Our starting design is a 70-residue minibinder, whose two long helices lie across an exposed face of a cold-shock protein from the Terrabacteria group.

The target sequence: MLTGVVRRYDAERGFGFIQRDDAGGADVFVHRSAAGDGLVEGDKVEFRLGSGPKGPRAETIRVLEKATGPTAGGAYRPFFRR

The starting binder: SLEAEIRSVEHDIGATEAYIRMYMMQLMRMAAAGEAGSREFRRTRRMVIELKEFLRSLKRFLRRLRRAAQ

Structure prediction before any mutation:
Amino acid sequence: MLTGVVRRYDAERGFGFIQRDDAGGADVFVHRSAAGDGLVEGDKVEFRLGSGPKGPRAETIRVLEKATGPTAGGAYRPFFRR
Amino acid sequence: SLEAEIRSVEHDIGATEAYIRMYMMQLMRMAAAGEAGSREFRRTRRMVIELKEFLRSLKRFLRRLRRAAQ
């Protein structure tokens, strides 16, 4: 299992990226089918890195710590701001 | 920084485009294998449509960031 922080997530479209905590790890693609209860930018997560013909992507995602402070929800998410 | 956010979005655009191309190839493989009527084909096609919408949103955001950096 790996850990990381949700860097960007579009809940309406169901896609995003997780920044891995381990050094040298590339950001990991995530789709809502693996996202469980929904993700918010800044959430700390535990996940398995999947493999296969669709390329590496996050699987078995569990939220370890909900985003708080200035990065939680709207402040960190100008991408989705209305 | 604003410059770092621009680079991050540019990277995400590139990665999203690569996933679209990969899924499009999978659709072609499934069609060639006679699986174009399958549930997996329909799900993958829907995912490509949603990825293209996500890509459009990233490009709009990038334009706003670049304008703000001027």

All structures and binding effects here are computed, not measured, and could be mistaken.

In the middle of the interface, the binder's Ala15, Tyr19, Leu51 and Phe54 cover a patch of target aromatics: Phe15, Phe17 and Phe29. At one end, the binder's Glu5, Ser8 and Asp12 make polar contacts with the target's Arg7 and Arg8. At the other, the binder's Met22, Tyr23 and Gln26 meet the target loop around Lys54.

## Mutant 1: S8T, V9S, E53Q

With S8T, V9S and E53Q together, predicted affinity decreases sharply. In the starting binder, Ser8 hydrogen-bonds to the target's Arg7 and Arg8, Val9 grazes Arg8, and Glu53 makes a backbone hydrogen bond with the target's Arg13. The mutant cannot be placed reliably, and we cannot tell which mutation is responsible.

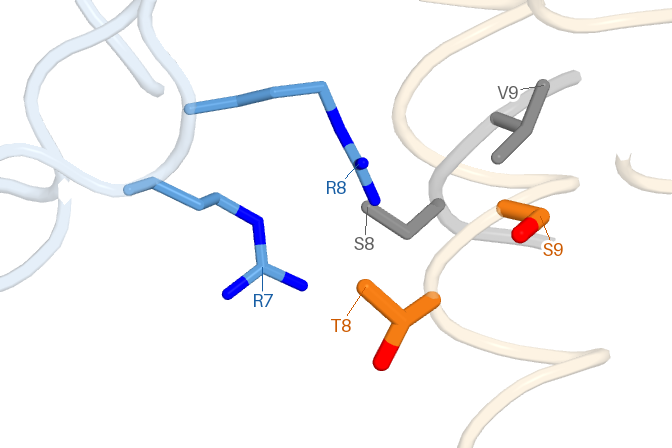
S8T and V9S beside the target's Arg7 and Arg8, with old side chains gray, new ones orange and target residues blue. Here and below, any dashes link polar atoms that lie close in one sampled model; the text counts only contacts that most of the models share.

## Mutant 2: T44I

T44I is expected to hurt binding. The binder's Thr44 only brushes the target's Lys54, and with isoleucine the placement becomes uncertain. Perhaps a polar side chain suits this spot near a lysine, but so faint a contact explains little.

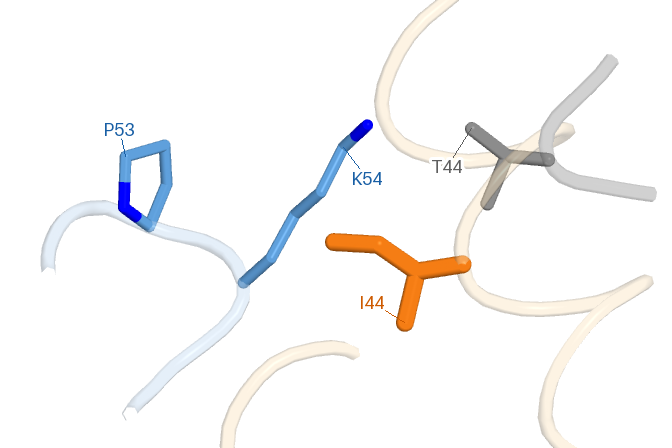
T44I near the target's Pro53 and Lys54.

## Mutant 3: M22H

M22H is inferior by the score. The binder's Met22 rests against Lys54 and Gly55 in the target loop, whereas the histidine mutant has no dependable binding position. A polar ring may be a poor substitute for a nonpolar surface here.

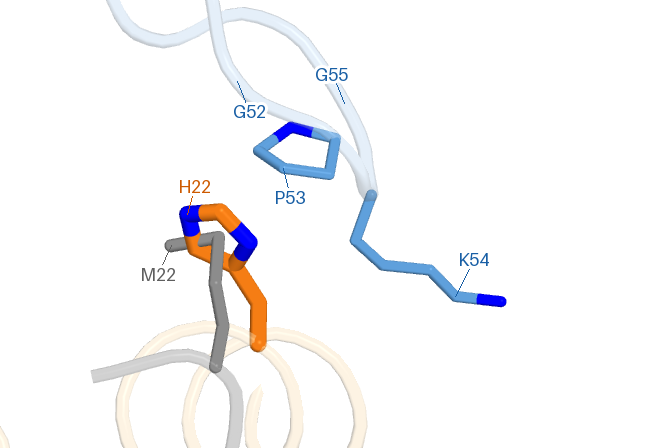
M22H beside the target loop from Gly52 to Gly55.

## Mutant 4: L51Y

L51Y is predicted to be very damaging. The binder's Leu51 sits on the target's Phe15 and Phe29, and with tyrosine no convincing complex emerges. We can infer that a larger, rigid ring fits poorly into the space against these aromatics.

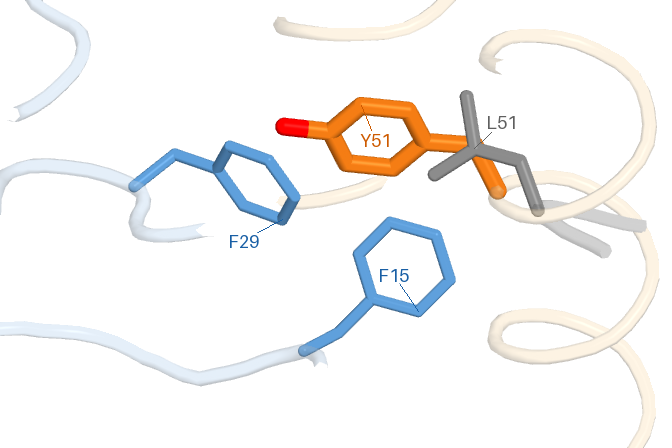
L51Y against the target's Phe15 and Phe29.

## Mutant 5: D12L

With D12L, predicted affinity increases greatly. The binder's Asp12 forms salt bridges with the target's Arg7 and Arg8, but it also lies against nonpolar Phe17 and near negatively charged Asp27. Leucine gives up the salt bridges and packs against both arginines and Phe17.

The likely lesson is that arginine offers a hydrocarbon stem as well as a charge. Leucine can use that surface, extend the nonpolar core and avoid repulsion from Asp27. The binder's Tyr19 also gains contact with the target's Phe17, although some packing on Lys54 is lost. This mutant becomes the running best.

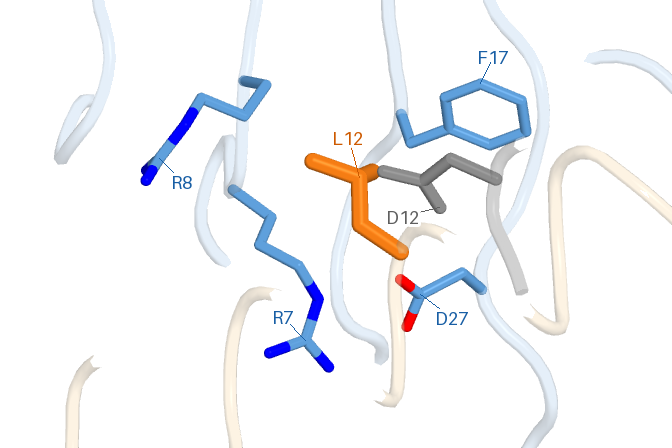
D12L among the target's Arg7, Arg8, Phe17 and Asp27.

## Mutant 6: T16S, M22F, T44N

The combination of T16S, M22F and T44N is predicted to be tolerated, with little change. The binder's Phe22 keeps methionine's contacts with the target's Gly55 and Pro56 and adds Lys54, so ring size alone probably does not explain the histidine result. Binder position 16 still just grazes the target's Phe17, and position 44 makes no lasting contact before or after. The running best stays.

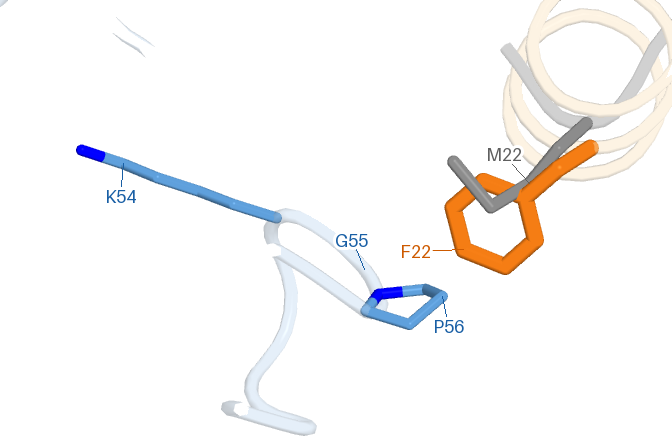
M22F against the target's Lys54, Gly55 and Pro56.

## Mutant 7: E5Q, Y23M, F54W

E5Q, Y23M and F54W together are predicted to impair binding severely. At binder position 54, tryptophan reaches the target's Arg8 but loses phenylalanine's contact with Phe17. The binder's Met23 gives up tyrosine's hydrogen bonds to the target's Arg57 and Lys54 backbone, while Gln5 adds only a faint touch on the target's Tyr76. The binder's Tyr19 loses contacts too. A disturbed core is plausible, but no single mutation can be blamed.

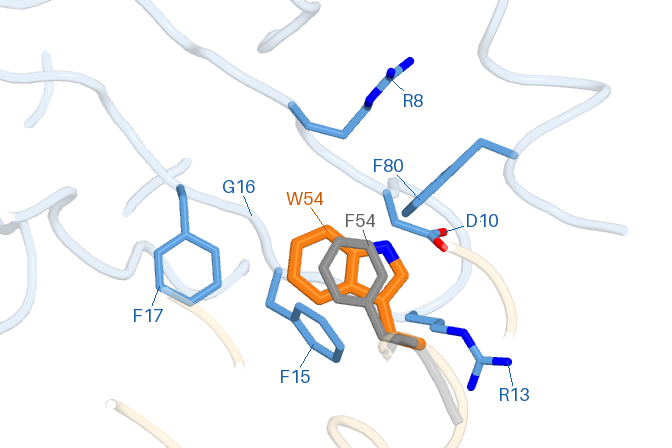
F54W with the target's Arg8, Asp10, Arg13, Phe15, Phe17 and Phe80.

## Mutant 8: H11R, T16F, Q26W

H11R, T16F and Q26W make a mutant that is far inferior by the score. In the running best, His11 packs against the target's Arg7, while Thr16 and Gln26 barely reach the target. All three replacements are larger, and one brings positive charge near Arg7. Crowding or repulsion could be at work, but there is no trustworthy pose to check.

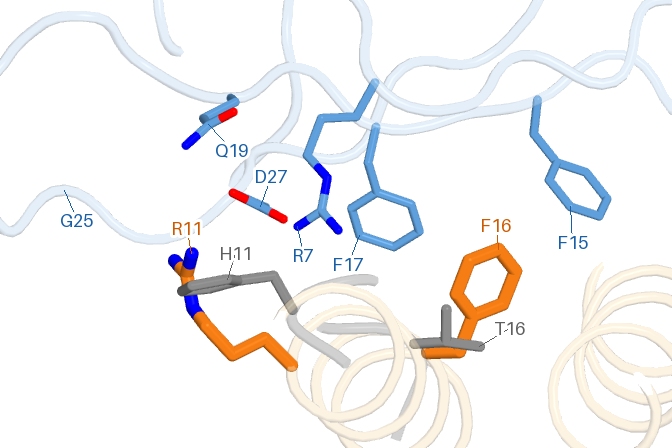
H11R and T16F near the target's Arg7, Phe15, Phe17 and Asp27.

## Mutant 9: S8N, T16S, Y23F

S8N, T16S and Y23F together are predicted to improve binding. The binder's Asn8 keeps serine's hydrogen bond to the target's Arg7 and adds packing against it. Without its hydroxyl, binder residue 23 trades hydrogen bonds to the target loop for contact with Phe29, a natural partner for a nonpolar ring. The binder's Ser16 still hardly touches the target, while its Leu51 gains contact with the target's Phe17. We cannot divide the credit, and all three mutations enter the running best.

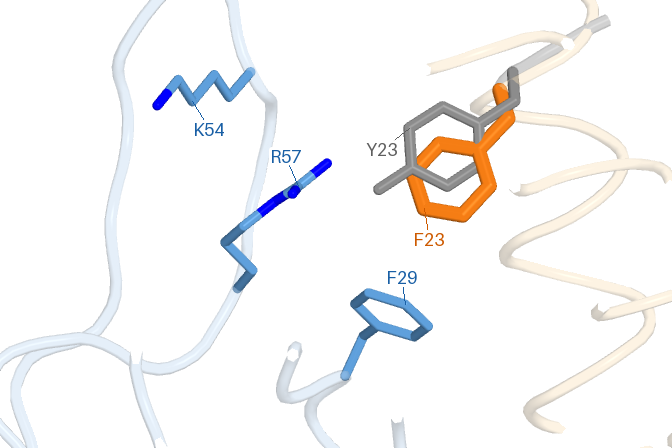
Y23F with the target's Phe29, Lys54 and Arg57.

## Mutant 10: A15K, Y19I, F54Y

When we combine A15K, Y19I and F54Y, predicted affinity decreases steeply. All three binder positions normally touch the target's Phe17, and Tyr19 also hydrogen-bonds to the backbone of the target's Phe29 and Pro56. Isoleucine cannot make those bonds, lysine needs far more room than alanine, and tyrosine adds a hydroxyl at a closely packed site. Any of these could explain why the mutant finds no reliable placement.

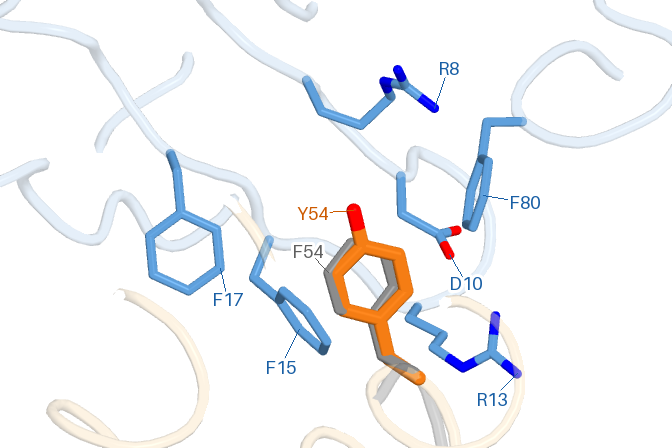
F54Y, laid onto the earlier design's pose, near the target's Asp10, Arg13, Phe15 and Phe17.

## Mutant 11: F61V

F61V is predicted to be tolerated, scoring about the same. Valine at this binder position still contacts the target's Phe79 and Phe80, as phenylalanine does. This edge of the interface apparently does not require a large ring. The running best keeps Phe61.

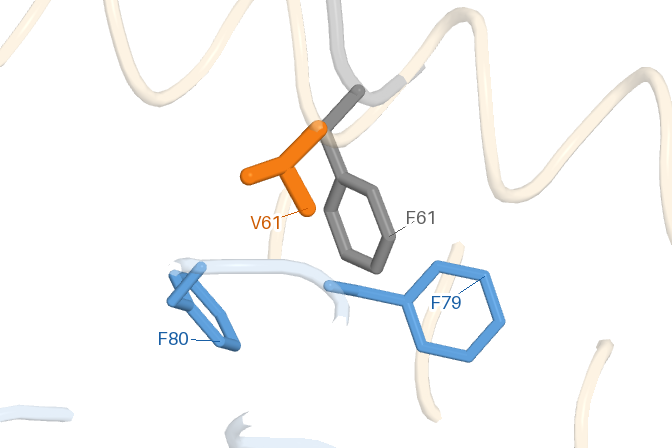
F61V beside the target's Phe79 and Phe80.

## Mutant 12: F23I, Q26L, L51F

F23I, Q26L and L51F together are expected to hurt badly. In the running best, Phe23 lies on the target's Phe29, Gln26 hydrogen-bonds to the target's Lys54 backbone, and Leu51 covers the target's Phe15 and Phe17. The mutant's position is unresolved. A ring at binder position 51 echoes L51Y, though the other mutations may contribute.

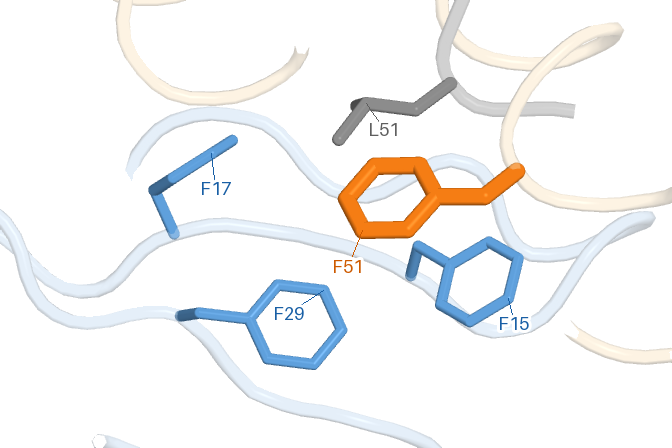
L51F with the target's Phe15, Phe17 and Phe29.

## Mutant 13: N8Y, F23I

The pair N8Y and F23I is predicted to be highly damaging. It replaces the binder's Asn8, hydrogen-bonded to the target's Arg7, with a bulky ring, and removes the binder ring that meets the target's Phe29. No credible pose results. F23I has now appeared in two poor mutants, but never alone, so its role remains uncertain.

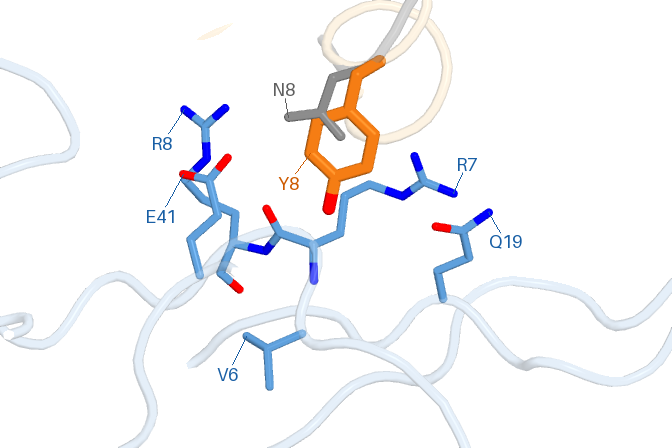
N8Y, laid onto the earlier design's pose, near the target's Arg7, Arg8, Gln19 and Glu41.

## Mutant 14: L12H

L12H is much inferior by the score. The binder's new histidine still touches the target's Arg8 and Phe17, and even hydrogen-bonds to Asp27. However, it loses leucine's packing on the target's Arg7, and the binder's Asn8 lets go of that arginine too. As with aspartate, a polar interaction seems not to make up for a good nonpolar fit.

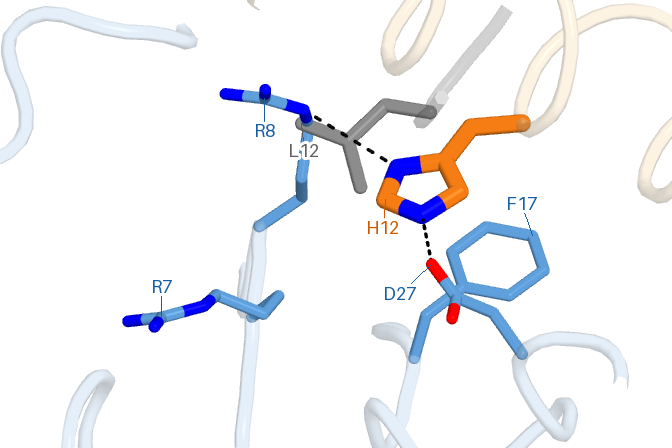
L12H among the target's Arg7, Arg8, Phe17 and Asp27.

## Mutant 15: Q26E, E50K

Q26E with E50K is predicted to be advantageous. The binder's Glu26 exchanges glutamine's backbone hydrogen bond for packing on the target's Pro53 and Lys54. The binder's Lys50 loses glutamate's salt bridge to the target's Arg13 and scarcely touches the surface.

Meanwhile, the target's Lys54 gains a salt bridge from the binder's Glu40, a hydrogen bond from Thr44 and packing from Phe23. Better enclosure of that lysine may outweigh the lost salt bridge, although neither mutation is tested alone. Both are carried into the running best.

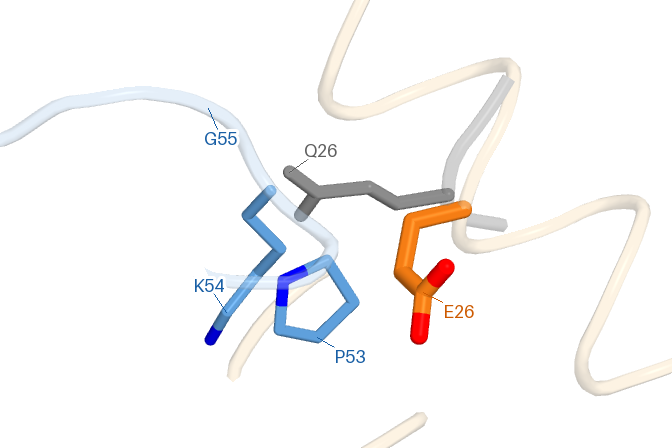
Q26E beside the target's Pro53, Lys54 and Gly55.

## Mutant 16: F54I

F54I is predicted to impair binding greatly. The binder's Phe54 spans the target's Arg8, Asp10, Arg13, Phe15 and Phe17, and with isoleucine the complex is no longer well defined. Since both residues are nonpolar, the flat shape and reach of phenylalanine probably matter.

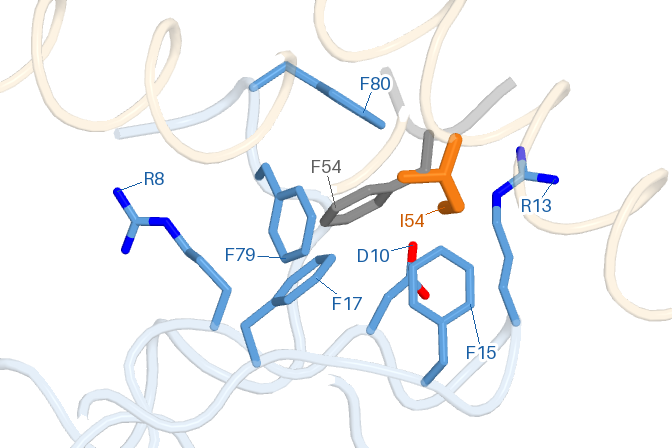
F54I with the target's Arg8, Asp10, Arg13, Phe15 and Phe17.

## Mutant 17: E26Q, L51N

With E26Q and L51N, predicted affinity decreases markedly. The binder's Glu26 had rested on the target's Pro53 and Lys54, and its Leu51 on the target's Phe15 and Phe17. Now there is no dependable pose. Earlier designs accommodate Gln26, so suspicion falls on placing a polar amide against aromatic rings, though this pair does not prove it.

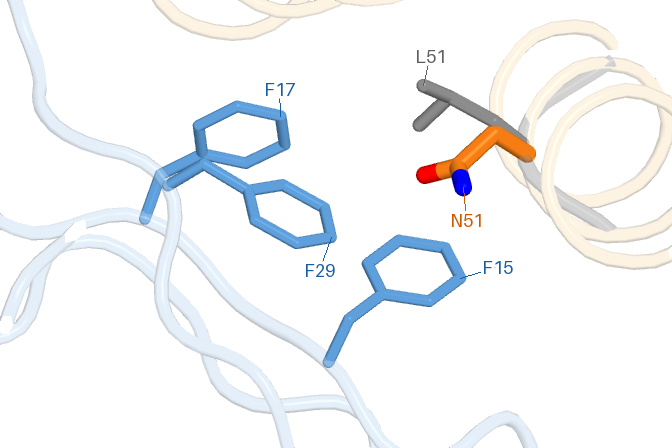
L51N, laid onto the earlier design's pose, near the target's Phe15, Phe17 and Phe29.

## Mutant 18: L12D, E26A, F54M

L12D, E26A and F54M together are expected to hurt substantially. The binder's Asp12 regains its salt bridges to the target's Arg7 and Arg8, but loses contact with Phe17 and again sits near Asp27. The binder's Met54 retains only the target's Phe15 and Phe17, and Ala26 loses the target's Pro53. The result agrees with the earlier preference for Leu12, though all three mutations shed packing.

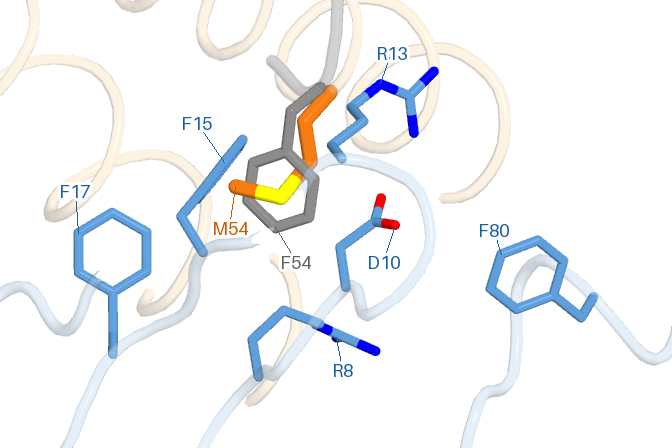
F54M with the target's Arg8, Asp10, Arg13, Phe15 and Phe17.

## Mutant 19: S16A, S57A, F61Y

S16A, S57A and F61Y are predicted to be tolerated as a set, with essentially no change. Binder positions 16 and 57 have little contact to lose. The binder's Tyr61 gives up phenylalanine's packing on the target's Tyr76 and Phe79 and just skims Pro78, again suggesting that this edge contributes little. The running best is unchanged.

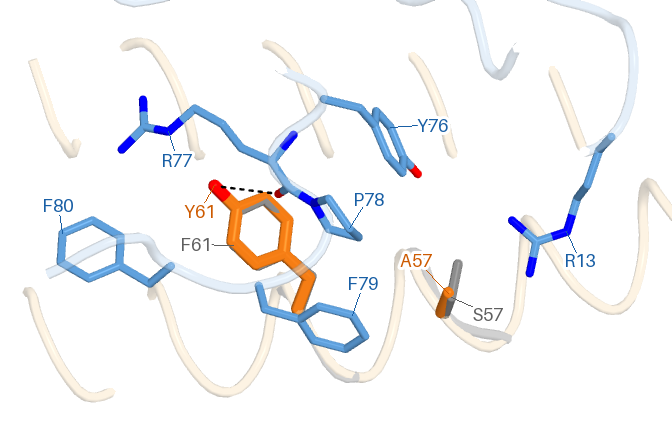
F61Y and S57A near the target's Arg13, Tyr76, Pro78 and Phe79.

## The final design

The best design overall is mutant 15, carrying S8N, D12L, T16S, Y23F, Q26E and E50K. It is predicted to bind far better than the starting design, and its interface is modelled with confidence.

Its sequence: SLEAEIRNVEHLIGASEAYIRMFMMELMRMAAAGEAGSREFRRTRRMVIKLKEFLRSLKRFLRRLRRAAQ

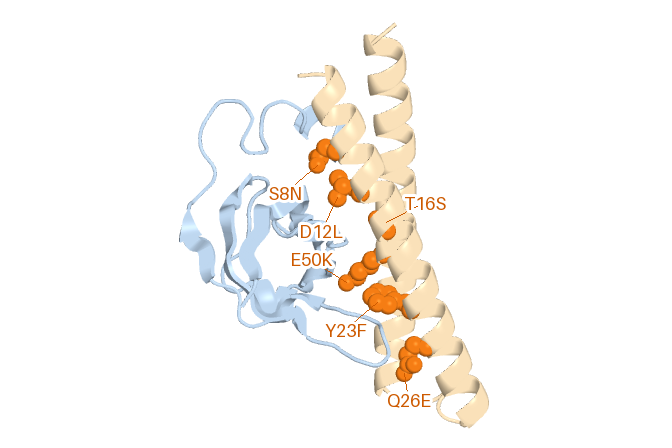
The final complex, with the target pale blue, the binder pale orange and side chains that differ from the start as orange spheres.

So what does this target want? The predictions favor a closely fitted nonpolar cover for its Phe15, Phe17 and Phe29. On the binder, single mutations support leucine at 12, leucine at 51 and phenylalanine at 54. Small Ala15, Tyr19 with its backbone hydrogen bonds, and Phe23 complete that cover, though the evidence for them comes from combined mutations.

Around this core, the favored design has Asn8 against the target's Arg7 and a nonpolar residue at 22 against the target loop. The binder's Glu26, Glu40 and Thr44 surround the target's Lys54. Binder positions 57 and 61 look forgiving, as does 16 while it stays small.

The predictions argue against aspartate or histidine at binder position 12, histidine at 22, isoleucine at 44, rings or polar groups at 51, and replacing Phe54. Above all, they favor a snug fit beside the target's aromatic rings, even at the cost of a salt bridge.